# Reshaping a minibinder against a 4Fe-4S binding protein

The surface we set out to cover was largely nonpolar: a patch of methionines, an isoleucine and a phenylalanine, bordered by loops bearing cysteines, prolines and lysines. It belonged to a 4Fe-4S binding protein from a Syntrophomonadaceae bacterium.

The target sequence: MFEVHFLEQHCKGCGMCVAFCPRKIIEMAEHTNDQGYNPAMVTDVSRCTGCAICAMMCPHVIIEVVEGGAA

Our 93-residue starting binder: SRRRKRRMKRILRLQRRRVKIMKKKAKRLKGERAESLRFLLRPHRKMSRRVVRKIDKAKSKEQEEDVLGMVERLELAVRYMRRMLRQVIRENQ

Co-folded model of the target and the binder:
């Protein structure tokens, strides 16, 4: 099982992580963060495969993918 | 900055050319990893074009740094997909 953590207040809404997620489980939120951008969020973490492509694609390095249960 | 913007756009064009070649090589490869590779190749052109529009609209130093970061991440995607393509080709031999 994997966890995906976003530093939401540092997201500038570029959409890179959304476009490149193989499971299509990342979307832009309807709310805005302190900078006025719609930040990225995971819609169904149970479908995450742990590939970390979203973290690779984030130009602000705000995404962390970790295996749950300290595996 | 006009010079930097031209450089970024040239980099993006080269990336799109490489992705086009990789799409052709990956088209008939078999396997789950081949399907994953084809999926990852699809969004690059659209995102590259979006970044070109952001380059044209960038007026501040911060905005230029943001778009440069996007160009660099698209380059990392090209490198990742190229490594994946090599592996899938070997799996299909």
């Amino acid at each position: 099982m994997f966890e995906v953590h976003f530093l939401e207040q540092h997201c500038k809404g570029c959409g890179m992580c959304v476009a490149f997620c193989p499971r299509k489980i990342i979307e832009m939120a309807e709310h805005t963060n302190d900078q006025g951008y719609n930040p990225a969020m995971v819609t169904d973490v149970s479908r995450c495969t742990g590939c970390a492509i979203c973290a690779m694609m984030c130009p602000h390095v705000i995404i962390e993918v970790v295996e749950g249960g300290a595996a | 900055s006009r010079r930097r913007k031209r450089r970024m756009k040239r980099i993006l064009r080269l990336q799109r050319r490489r992705v086009k070649i990789m799409k052709k090589k990956a088209k008939r490869l078999k396997g789950e990893r081949a399907e994953s590779l084809r999926f990852l190749l699809r969004p690059h052109r659209k995102m590259s074009r979006r970044v070109v529009r952001k380059i044209d609209k960038a007026k501040s130093k911060e905005q230029e740094e943001d778009v440069l970061g996007m160009v660099e991440r698209l380059e990392l995607a090209v490198r990742y997909m190229r490594r994946m393509l090599r592996q899938v080709i070997r799996e299909n031999q």

The binder's second helix lay across the target's Ala19, Phe20 and Pro22, while its third ran from the target's Lys12 past Met16 to Met56 and Met57. Everything you'll hear, structures and outcomes alike, came from computational predictions judged at the interface, not from measurement.

We compared each mutant with the template, our best design at that moment, which changed only when I say so.

## L74F/Y80F

We began on helix 3, where Leu74 touched the target's Met16 and Phe20, and Tyr80 its Ile53 and Met56. With phenylalanine at both positions, the mutant was expected to be a much weaker binder. No reliable pose emerged. Crowding at 74 or the missing hydroxyl at 80 might explain that.

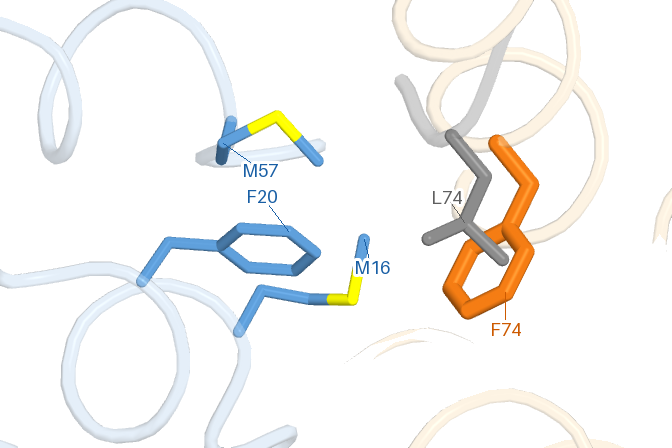
L74F near the target's Met16, Phe20 and Met57, with the old side chain gray, the new one orange and target residues blue. Only one of the repeated predictions is pictured each time, with dashes for its possible hydrogen bonds; some don't hold up in repeat predictions, and the text doesn't count them.

## L76I

Leu76, also on helix 3, only grazed the target's Met56. Its replacement by isoleucine was predicted to strengthen binding. Ile76 settled against Met56, perhaps because branching nearer the backbone put nonpolar bulk within better reach. This became the template.

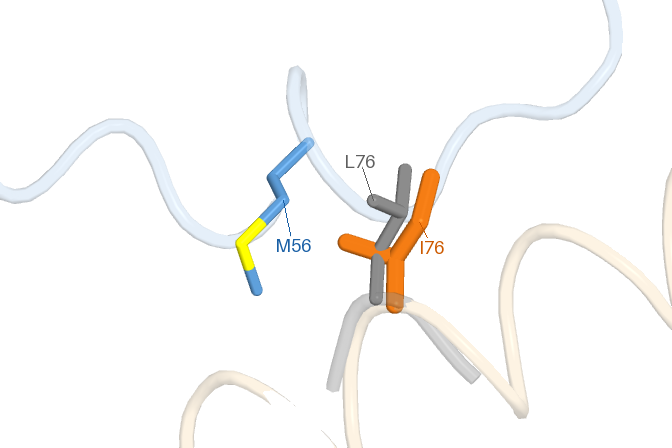
L76I beside the target's Met56.

## E62V/I76L

Here valine replaced helix 3's Glu62, which formed a salt bridge with the target's Lys12, and Ile76, against Met56, reverted to leucine. The pair came out far behind in the prediction, with no dependable pose. Since the starting binder had docked with Leu76, losing the charge at 62 probably contributed.

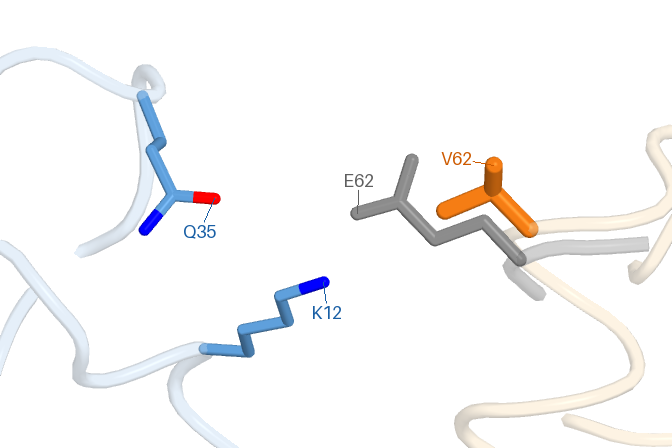
E62V with the target's Lys12 and Gln35.

## E62D/Y80K

Next, Glu62, paired with the target's Lys12, was shortened to aspartate, and Tyr80, then touching Met56, became lysine. Binding was predicted to weaken. Lys80 lay against the target's Ile53 and Met56, but Asp62 held no lasting contact. Short reach at 62 and a charge beside nonpolar residues at 80 were both plausible costs.

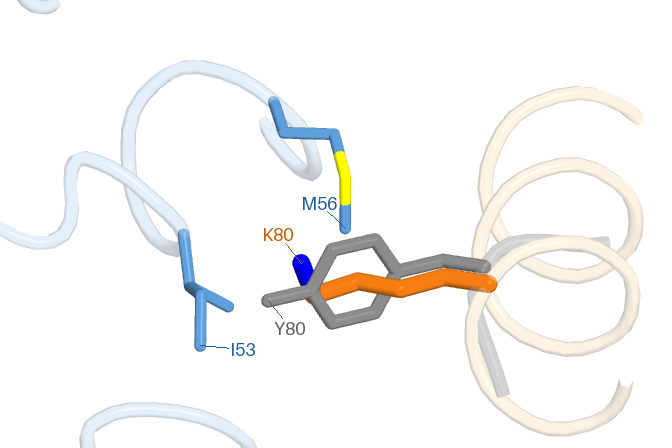
Y80K beside the target's Ile53 and Met56.

## M47F

On helix 2, Met47 nestled among the target's Met16, Ala19 and Phe20. Phenylalanine here was expected to make a far weaker binder, and the model found no convincing placement. A rigid ring presumably could not fit where a flexible methionine had.

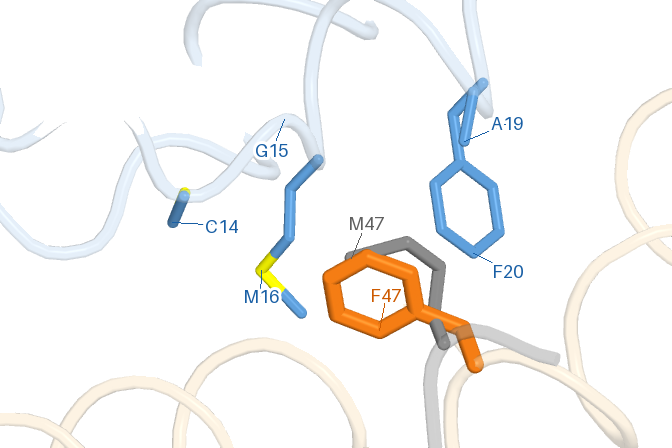
M47F near the target's Met16, Ala19 and Phe20.

## P43E/K57R

Both replacements fell on helix 2: Pro43 rested on the target's Ala19 and Phe20, while Lys57 had no regular partner. The mutant came out far ahead in the prediction and became the template.

Glu43 kept proline's contacts, and Arg57 stayed off the target. Elsewhere, the binder's Phe39 gained the target's Phe20, and Tyr80 regained Ile53. Removing proline may have let the helix seat better, though neither replacement was tested alone.

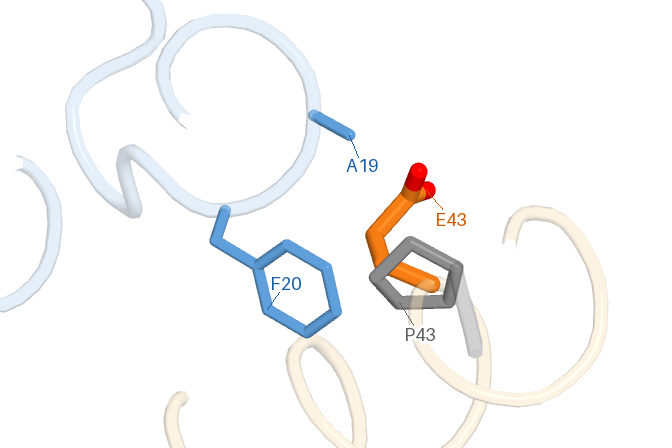
P43E beside the target's Ala19 and Phe20.

## D66A

Asp66, on helix 3, leaned on the target's Lys12 and formed a salt bridge with it. Trimming it to alanine was predicted to weaken binding. Ala66 made no steady contact, suggesting that the acid had helped hold this edge of the interface.

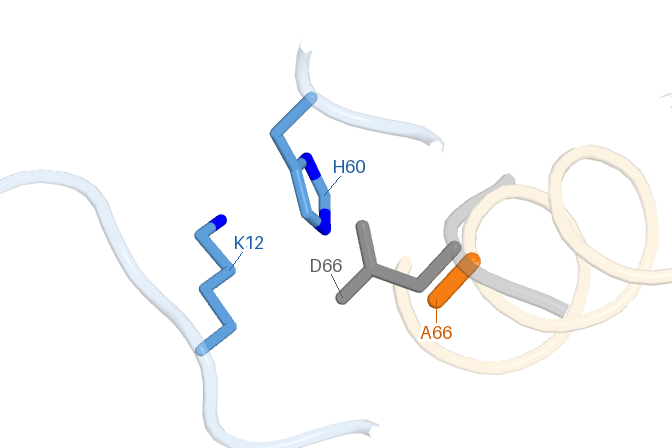
D66A with the target's Lys12 and His60.

## K23M/V67A

Neither Lys23 on helix 1 nor Val67 on helix 3 consistently touched the target. With methionine and alanine in their places, predicted binding was essentially unchanged. The new side chains also stayed clear, which probably explained the indifference. We kept the template.

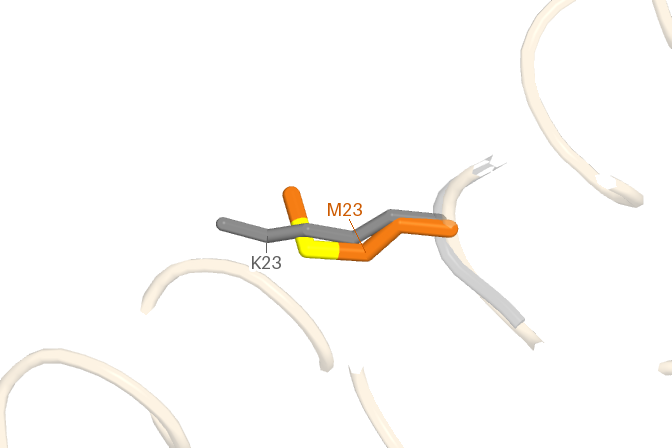
K23M, with no target residue close enough to draw.

## F39Y/L40R

Back on helix 2, Phe39 covered the target's Phe20, Cys21, Pro22 and Lys24, and Leu40 met its Phe20 and Ile53. Tyrosine and arginine in these places fell far behind in the prediction, without a trustworthy pose. Either the hydroxyl or the charge could have been costly to bury.

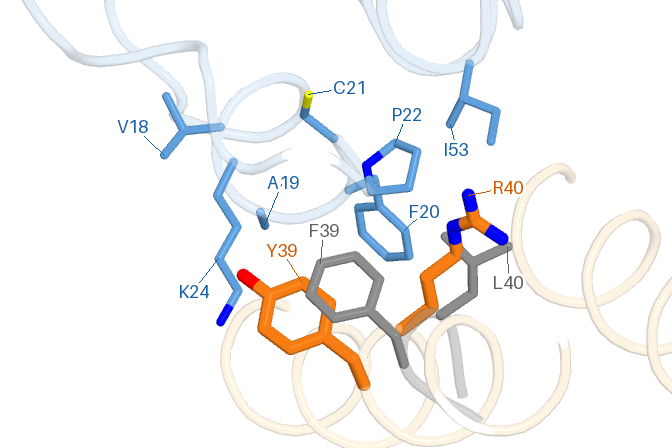
F39Y/L40R near the target's Phe20, Cys21, Pro22, Lys24 and Ile53.

## L40R/M70I

Arginine again replaced Leu40, which touched the target's Phe20 and Ile53, while isoleucine replaced helix 3's Met70, which touched Cys14 and Met16. This was predicted to weaken binding greatly, and the pose was uncertain. A charge on nonpolar surface at 40 was the shared suspect, but Ile70 might also have fitted poorly.

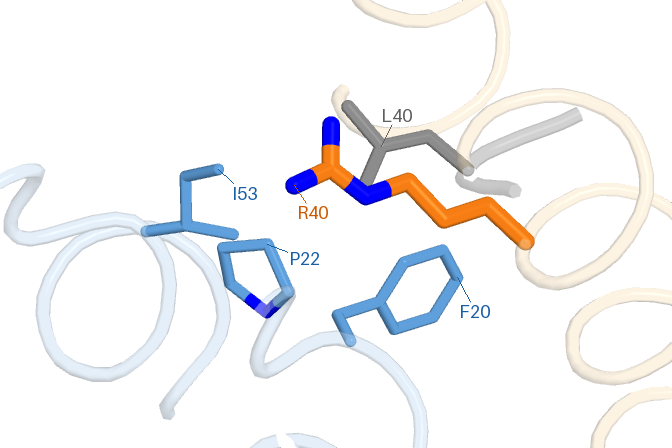
L40R with the target's Phe20, Pro22 and Ile53.

## L40Y/D66S

Now Leu40, against the target's Phe20 and Ile53, became tyrosine, and Asp66, paired with Lys12, became serine. The mutant was expected to be a much weaker binder.

Tyr40 kept Ile53 but traded the target's Phe20 for Pro22, Ser66 merely brushed its His60, and the binder's Phe39 lost Lys24. The missing salt bridge likely hurt, and the larger ring may have added to the damage.

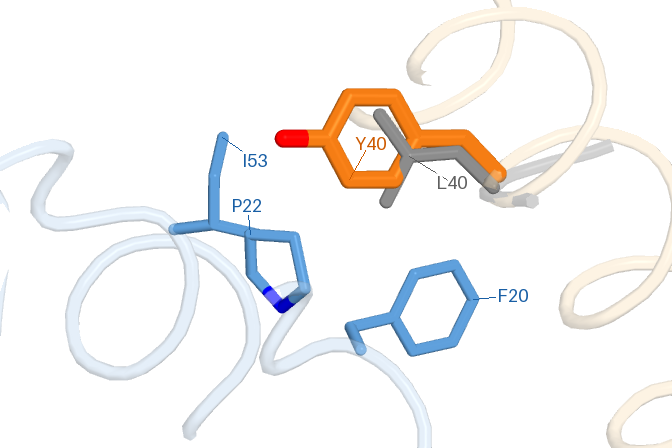
L40Y with the target's Phe20, Pro22 and Ile53.

## S36V/R49Y

Ser36 and Arg49, both on helix 2, had no stable contact with the target. Replacing them with valine and tyrosine was predicted to strengthen binding. Val36 now met the target's Pro22, while Tyr49 remained unengaged. Extending the nonpolar contact offered a likely explanation, although Tyr49 could have helped indirectly. Both entered the template.

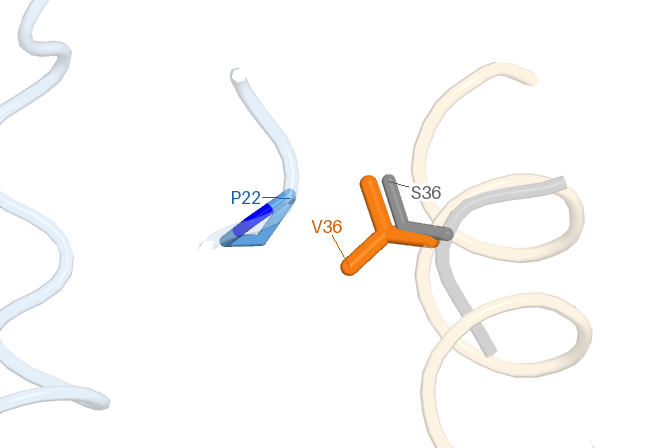
S36V beside the target's Pro22.

## M70V/R73Y

Met70 touched the target's Cys14 and Met16. One turn along, Arg73 hydrogen-bonded to the backbone of its Met56 and lay along Met57, Cys58 and Pro59. The valine and tyrosine mutant came out well behind, a large drop in the prediction.

Val70 reached only Met16, Tyr73 kept the packing without the hydrogen bond, and the binder's Ile76 lost Met56. Both long side chains had probably supplied something their replacements could not.

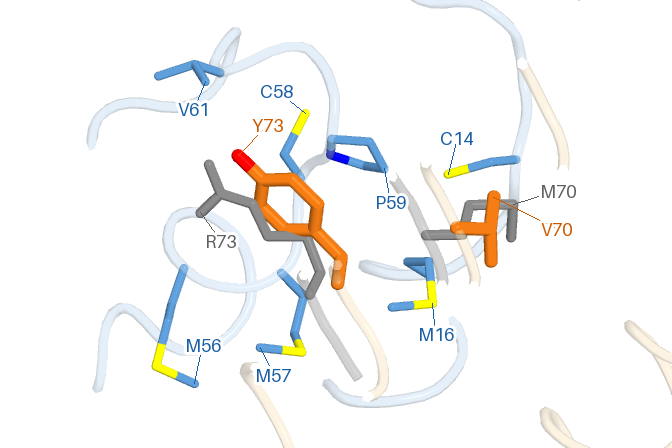
M70V/R73Y near the target's Cys14, Met16, Met56, Met57, Cys58 and Pro59.

## E43D

Glu43 lay on the target's Ala19 and Phe20, and aspartate shortened it by one carbon. The result was expected to be a weaker binder. Asp43 kept Ala19 but lost Phe20. With charge unchanged, shorter reach or aspartate's poorer fit in helices seemed responsible.

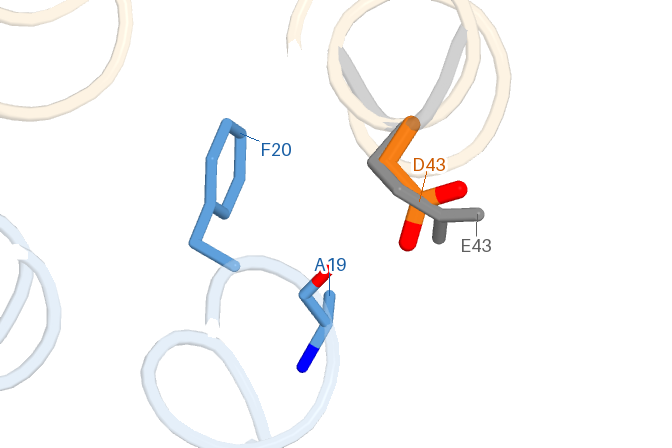
E43D beside the target's Ala19 and Phe20.

## E43R/E62L

Arginine replaced Glu43, over the target's Ala19 and Phe20, and leucine replaced Glu62, the partner of Lys12. Predicted binding weakened sharply.

Arg43 kept both contacts and added a hydrogen bond to the backbone of the target's Ala19. Leu62, however, scarcely reached Lys12, and the binder's Asp66 stopped packing against that lysine. The disruption there may have outweighed the new bond, though arginine's own effect remained unknown.

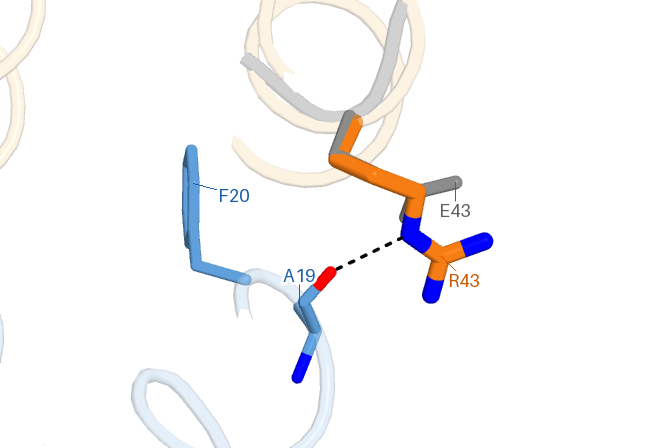
E43R beside the target's Ala19 and Phe20.

## E62L/R73P

Leucine again replaced Glu62, paired with the target's Lys12, and proline replaced Arg73, which spanned the target's Met56 to Pro59. This mutant landed far behind in the prediction.

Leu62 had no steady partner, and the binder's Asp66 again lost its packing on Lys12. Pro73 retained the target's Met57 and Pro59 but neither Cys58 nor the hydrogen bond. Proline may also have distorted helix 3.

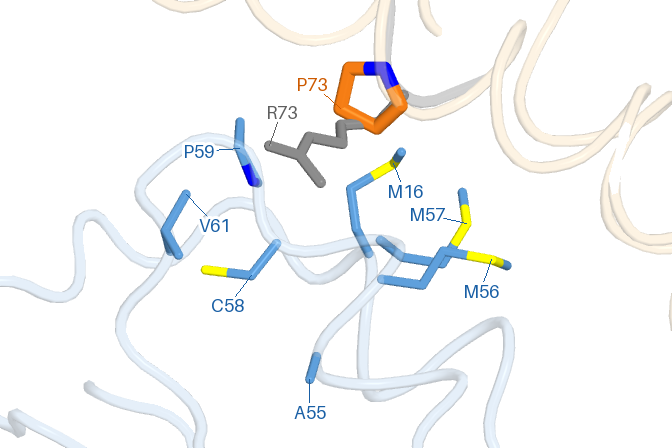
R73P near the target's Met56, Met57, Cys58 and Pro59.

## E43D/D66E

Here Glu43, on the target's Ala19 and Phe20, was shortened, and Asp66, on Lys12, was lengthened. Together they were predicted to weaken binding severely.

Asp43 again lost Phe20, while Glu66 left Lys12 to touch and hydrogen-bond with the target's His60. The drop exceeded that of E43D alone, suggesting that this new partner did not make up for the salt bridge.

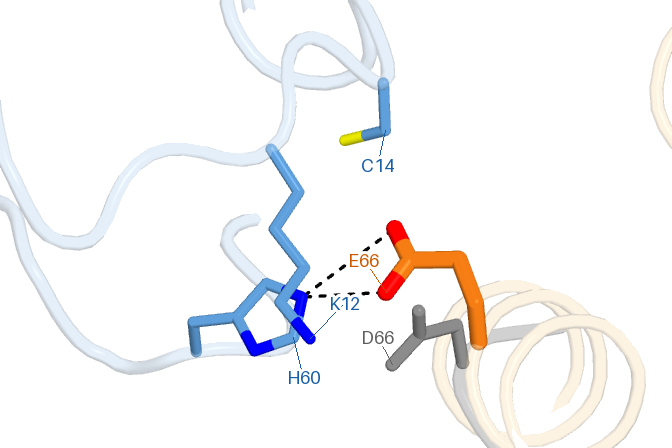
D66E with the target's Lys12, Cys14 and His60.

## F39M

Phe39 by now covered the target's Phe20, Cys21 and Pro22. With methionine there, the prediction came out about level. Met39 touched only Pro22, and the contacts did not explain why losing the others cost so little. The template stayed.

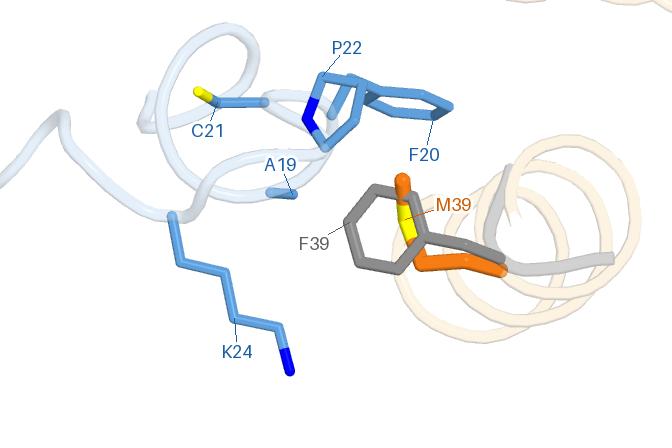
F39M near the target's Phe20, Cys21, Pro22 and Lys24.

## What this target wanted

Our best design carried S36V/P43E/R49Y/K57R/L76I. It had a confidently modelled interface and was expected to be a much stronger binder than the starting one.

Its sequence: SRRRKRRMKRILRLQRRRVKIMKKKAKRLKGERAEVLRFLLREHRKMSYRVVRKIDRAKSKEQEEDVLGMVERLEIAVRYMRRMLRQVIRENQ

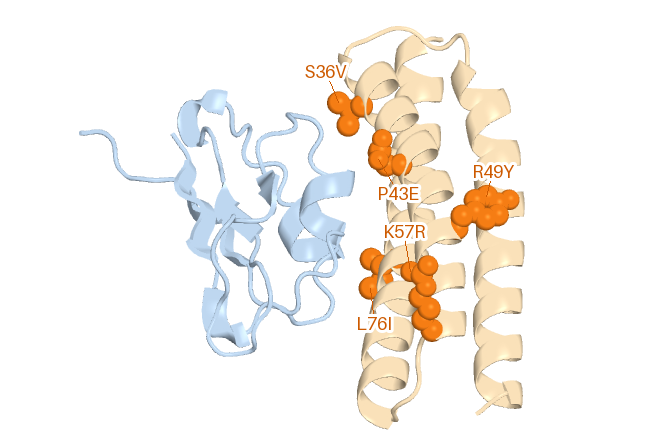
The final complex, target pale blue and binder pale orange, with side chains that differ from the start as orange spheres.

The predictions favored a closely fitted nonpolar center: the binder's Met47, Met70 and Leu74 around the target's Met16, Leu40 on Ile53, and Ile76 and Tyr80 on Met56. Val36 and either phenylalanine or methionine at 39 suited the target's Pro22. The binder's His44 and Ala77, never varied, touched Phe20 and Met57 respectively.

Around that center, they favored polar side chains of particular lengths: Glu62 and Asp66 facing the target's Lys12, Glu43 reaching its Phe20, and Arg73 bonding to the backbone of its Met56.

The clearest things to avoid, each tested alone, were phenylalanine at 47, alanine at 66 and aspartate at 43. Paired replacements also argued, less directly, against arginine or tyrosine at 40, branched residues at 70, phenylalanine at 74, and giving up Glu62, Arg73 or Tyr80.